Interviewer: A lysine on the target sits between a pair of the binder's aspartates, beside a broad hydrophobic surface. The target is a reverse transcriptase zinc-binding domain-containing protein from Dendrobium catenatum.

Target sequence: MAISGGLKTADSLLAKGIIVDPNCALCHCYAESVSHLFFECDYSFSIISKLMSNLGYLLFRPNVLQIFEYIKDTHDKNKEFYYLLICTSVYFIWRERNERKFGGNSVSSTSLALKIKAAVLSKIMRWKSREILMDLL

The starting minibinder, 70 residues long: DRAERIAERVTKAIKEEGDYEKAGRLMQNADEDEFIDIMPILVRDPEIRGVFSEKSKLLIFFKNVFKLHN

A model of the two together, with the target as the first chain:
């Protein structure tokens, strides 16, 4: 398929005379953008709030910028775990968005959070701190 | 390690060239496992974390990682 792999904003598509659904494929409530997908969207926010609840940071709808800033400023020895967790979340959420766009099966935010947990567990199995990190998931 | 080589090229594009579009395109060469390994490598660099704390630069990068332009 010769799809360019990008999402088009309503403004770009209207300028081309194409009528499309501008709404996010995950929540169906707002126009898609990078900042919406990560993590203003109800769907993606529910995932991050489940995965990062132990950080006490997610009282507001963070964007990925705010999460990177938080991790940067922390003195926690688990920085690499938090980067792994957020980056894995970004990838799986993007892939779910693509699955929905191509008419594939969709999964709930709860199910996707479990898949993200499994992927993170797979990556940390050889880490010295894995037992502590497994308790945080 | 292929993930480390991609991370080095992305780091060069960001730090030496200031080319966040190229950096995002380089990430398109990564499969799922590589992406999950590369991003933590990148964000360990304090200079790259500083770049990713700037909304416009972060958005250019991610739009090109995920091909959000057309």

How should we read the comparisons?

Designer: Structures and outcomes alike are model predictions, so experiments might show something different.

Interviewer: The first candidate is L68→I, in a binder loop resting on the target's W94. What happens?

Designer: It ranks about the same, so the start remains the working design. Isoleucine touches target V34 as well as W94, and either hydrophobic shape seems adequate.

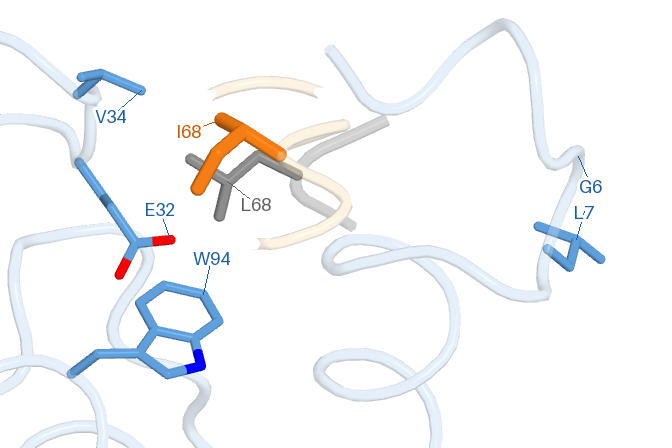
L68→I near target V34 and W94, with the old side chain gray, the new one orange and target residues blue. The close-ups each come from a single predicted structure, whose polar contacts are dashed; the text counts only contacts that most of the models share.

Interviewer: And K63→L, where lysine grazes the target's V34?

Designer: That is predicted to be harmless, without benefit, and is not kept. The pose shifts, but leucine also only skims V34.

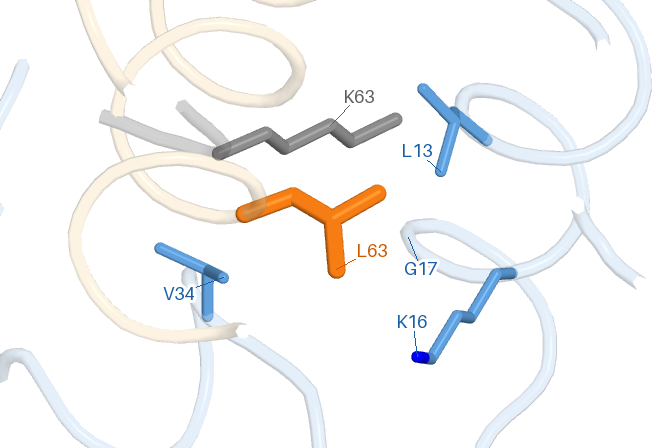
K63→L near target L13, K16 and V34.

Interviewer: Binder G50 has no steady contact with the target. What about G50→E?

Designer: This candidate ranks higher and becomes the working design. Glutamate finds no steady partner either, and binder L68 leaves target W94, so contacts don't explain the gain. Replacing flexible glycine may stabilize this helix.

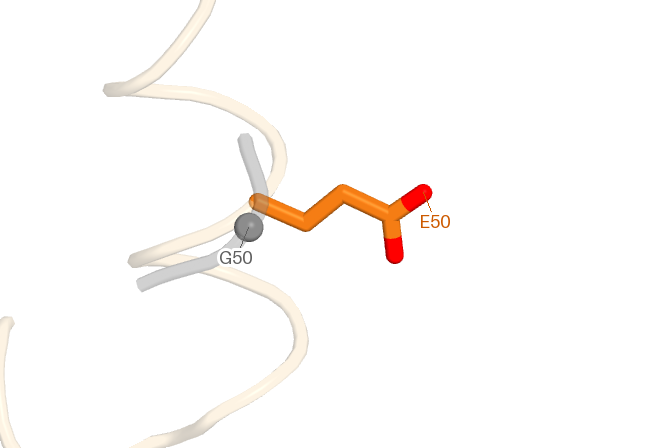
G50→E, with no target residue close enough to draw.

Interviewer: What does I36→R do? The isoleucine lies against target T88 and K123.

Designer: It is expected to reduce affinity sharply, so I36 stays. No reliable pose emerges. Arginine probably fits poorly in this snug spot and brings positive charge toward K123.

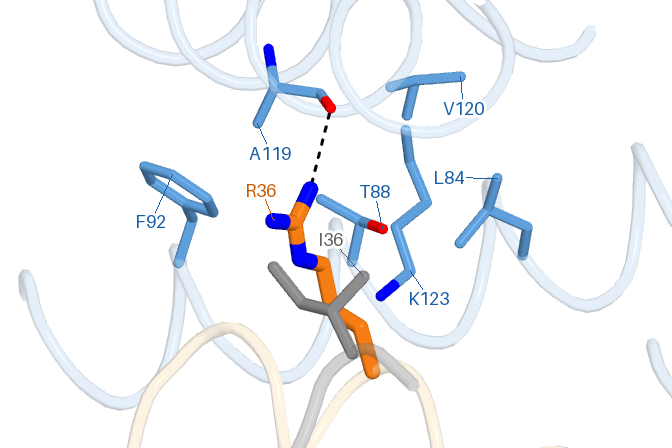
I36→R among target T88, F92, A119 and K123.

Interviewer: Take K63→R with F66→I. The lysine brushes target L7 and V34, while the phenylalanine sits on V90 and W94.

Designer: The pair is predicted to bind more weakly and is dropped. In a shifted pose, arginine meets target G6 and L7, and isoleucine meets L7, Y91 and W94. Binder L58 gains target F68, but binder V43 loses it, and binder E32 slips off Y91. Losing the aromatic ring may matter, though neither swap is isolated.

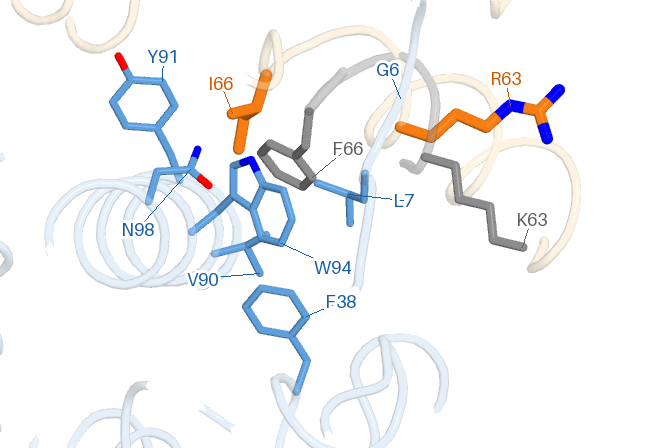
K63→R and F66→I near target L7, V90, Y91 and W94.

Interviewer: How about F52→Y with K67→M? F52 lightly touches target L65 and F68, and K67 skims G6 and L7.

Designer: Together they rank far lower and are discarded. The binder cannot be placed with confidence, so contacts don't reveal which swap is responsible.

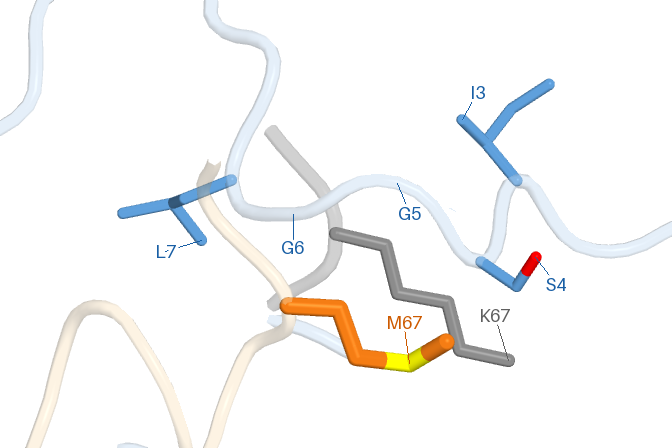
K67→M near target G6 and L7.

Interviewer: Binder E32 leans on target Y91 and F92 and forms a salt bridge with R95. What follows from E32→H?

Designer: It is predicted to diminish binding, so glutamate stays. Histidine keeps the aromatic contacts, but the bridge goes and the pose moves. An awkward fit of the rigid ring could be the cause, rather than the lost charge.

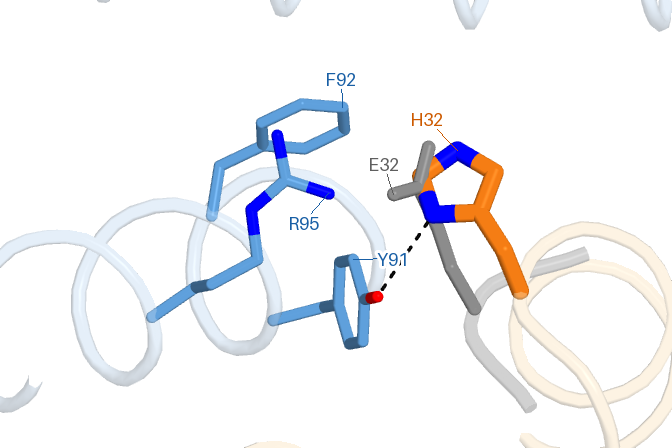
E32→H beside target Y91, F92 and R95.

Interviewer: Now F35→W with P40→R. F35 rests on target Y91, and P40 on Y83 and L84.

Designer: This candidate is predicted to bind much more tightly, and both swaps enter the working design. Tryptophan keeps Y91 and hydrogen-bonds to the backbone of target C87. Arginine lies against target W127 and forms salt bridges with E80 and E131.

The pose shifts too. Binder E50 now pairs with target K72, binder R49 reaches Y83, and binder E32 gains a backbone hydrogen bond with Y91. Binder D33 loses its backbone hydrogen bond with K123, and V43 leaves target F68. Matching the acidic patch plausibly helps, but the credit belongs to the pair.

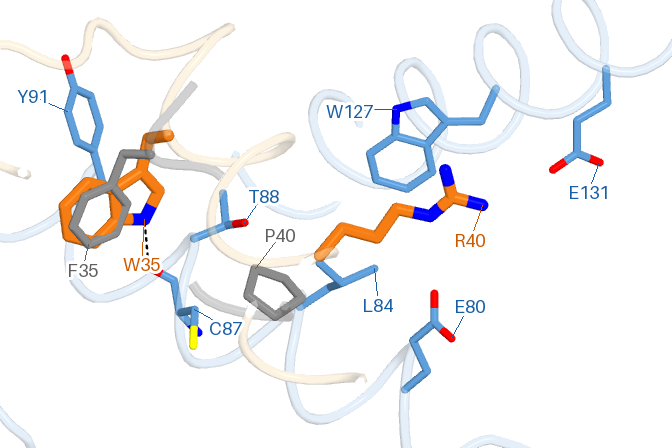
F35→W and P40→R with target E80, C87, Y91, W127 and E131.

Interviewer: With binder R49 against target Y83, how does R49→V fare?

Designer: It ranks lower and is set aside. Valine touches target K72 and Y83. Elsewhere, binder I36 gains target L84, while binder F62 loses target F68. Arginine's length may help seat the neighboring helices.

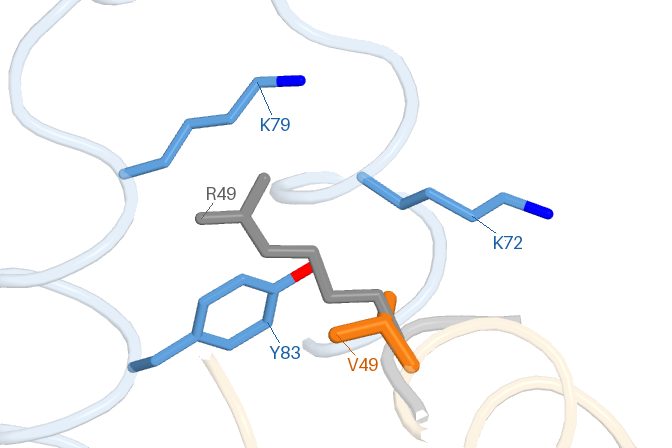
R49→V near target K72, K79 and Y83.

Interviewer: And R49→D, at that same contact with Y83?

Designer: That is predicted to be very harmful, so arginine remains. There is no dependable pose. Nearby target K72 and K79 might seem to welcome an acid, but aspartate is short and, like valine, less suited to a helix than arginine, which may count for more.

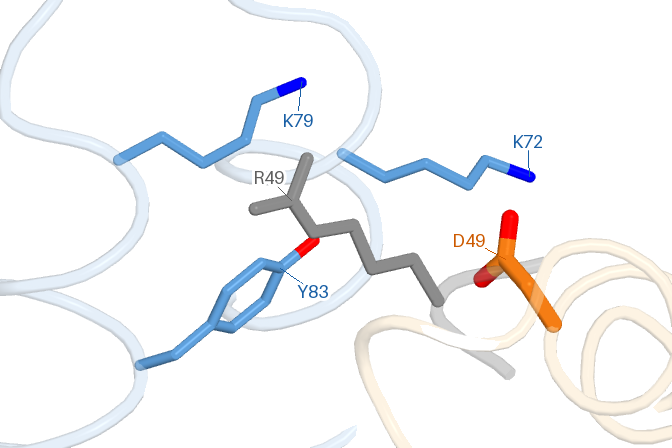
R49→D near target K72, K79 and Y83.

Interviewer: Binder D33 forms salt bridges with target K123 and R126. What about D33→Q?

Designer: Predicted binding is far weaker, and D33 is retained. The placement becomes uncertain, but neutral glutamine cannot balance those positive charges, which is the likely cost.

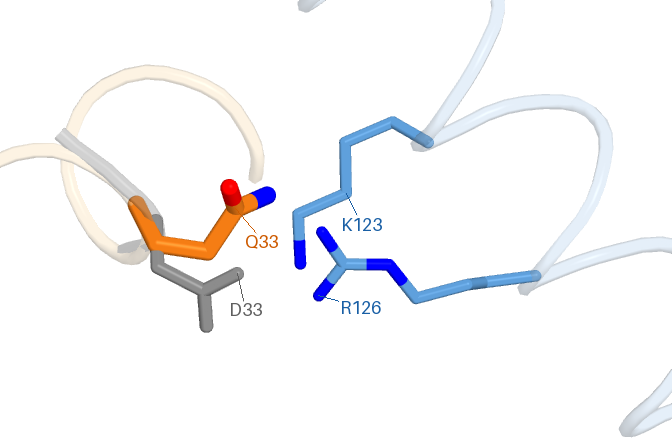
D33→Q laid onto the earlier design's pose, beside target K123 and R126.

Interviewer: What of A30→V, in a binder loop that just brushes target Y91?

Designer: It is expected to enhance affinity and joins the working design. Valine still only grazes Y91, so the contacts offer no explanation. A branched side chain might steady the loop.

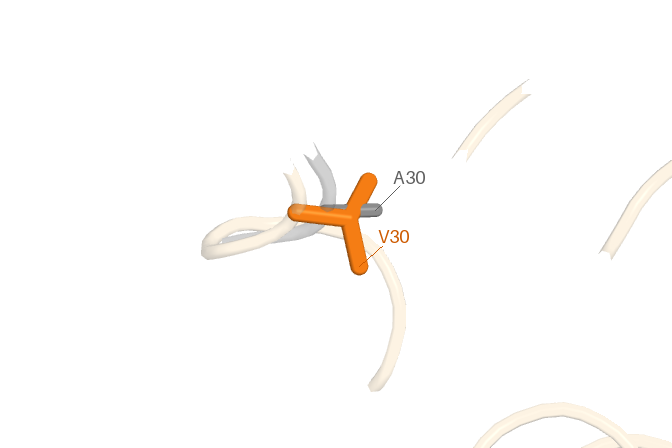
A30→V, with no target residue near enough to show.

Interviewer: Binder R44 lies against target E80 in a salt bridge. How does R44→E compare?

Designer: It is predicted to be harmful and is not adopted. Glutamate hardly reaches E80, and binder R40 loses its own bridge to that residue. Repulsion between the acids probably unsettles the patch.

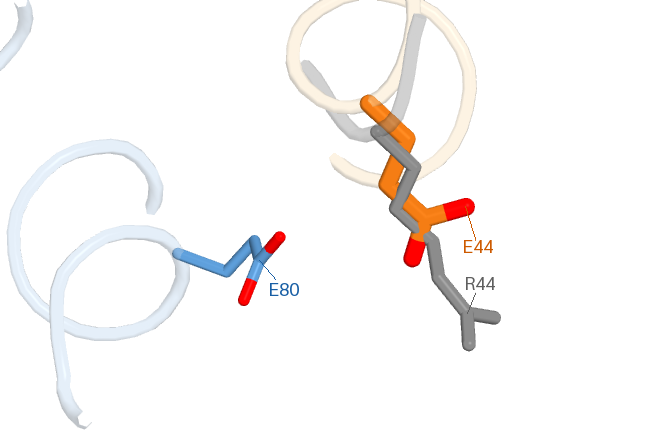
R44→E beside target E80.

Interviewer: Consider E32→I. The binder's glutamate contacts target Y91 and F92, with a backbone hydrogen bond to Y91 and the bridge to R95.

Designer: The ranking is essentially unchanged, and glutamate stays. Isoleucine preserves the packing and the hydrogen bond without the bridge. That suggests fit matters more than charge here, although the histidine comparison comes from an earlier working design.

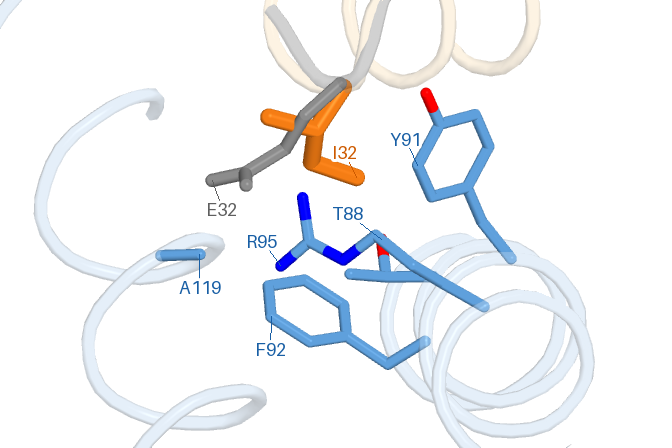
E32→I near target Y91, F92 and R95.

Interviewer: And H69→Q, at a binder loop position with no lasting target contact?

Designer: It is predicted to leave binding about the same and is not carried forward. Glutamine likewise finds no regular partner, which probably explains the indifference.

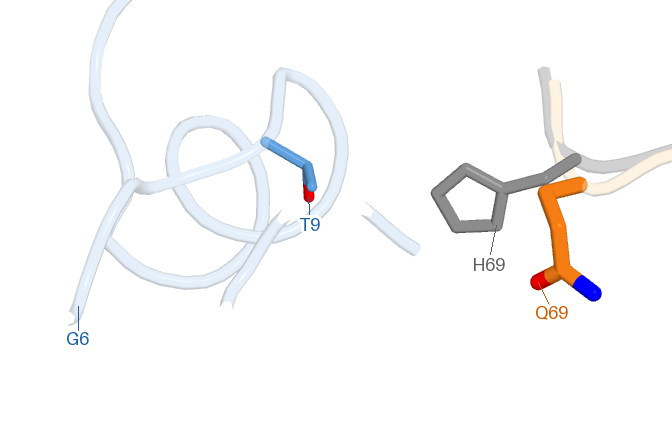
H69→Q near target G6 and T9.

Interviewer: Binder R40 bridges to target E80 and E131 and rests on W127. What does R40→L do?

Designer: It is predicted to diminish binding greatly, so arginine stays. Leucine touches target L84 and W127 but cannot form the bridges. Binder R44 picks up W127, while binder I36 loses A119 and W127, and binder D37 loses its hydrogen bond to W127. This suggests that arginine's charge and reach matter, though it leaves W35's contribution open.

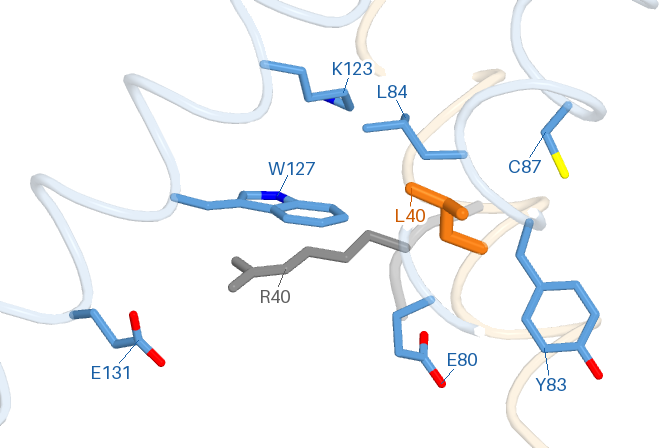
R40→L among target E80, L84, W127 and E131.

Interviewer: Which design ranks highest overall?

Designer: The one carrying A30→V, F35→W, P40→R and G50→E. It ranks far above the start, and its interface is predicted with confidence.

Its sequence: DRAERIAERVTKAIKEEGDYEKAGRLMQNVDEDEWIDIMRILVRDPEIREVFSEKSKLLIFFKNVFKLHN

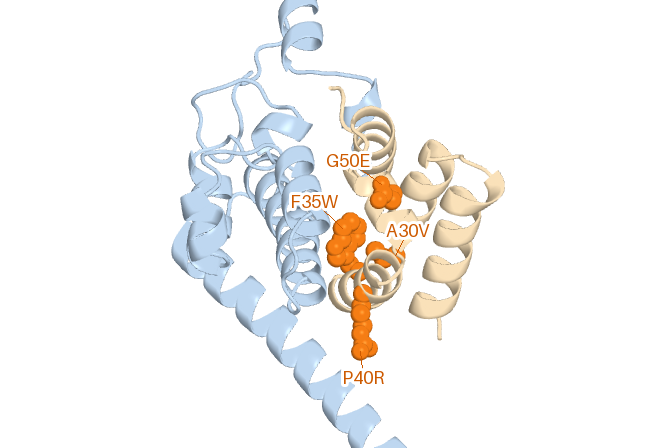
The final complex, with the target pale blue, the binder pale orange and side chains that differ from the start as orange spheres.

Interviewer: So what does this target want from a binder?

Designer: The predictions favor a helix with matched charges around a hydrophobic center. Binder D33 and D37 offer acids to target K123, with D33 also reaching R126. Arginines at 40 and 44 meet target E80, with R40 also reaching E131. Between these patches, binder I36 supplies nonpolar packing, and W35 lies on target Y91, though its benefit is seen only alongside R40.

On another helix, binder L58, L59, F62 and F66 cover the hydrophobic surface that includes target V34, V64, F68, V90 and W94, although no swap tests them singly. The predictions also favor valine at binder position 30, arginine at 49 and glutamate at 50, while 32 accepts glutamate or isoleucine.

They argue against histidine at 32, neutral glutamine at 33, arginine at 36, leucine at 40, an acid at 44, and short side chains such as valine or aspartate at 49.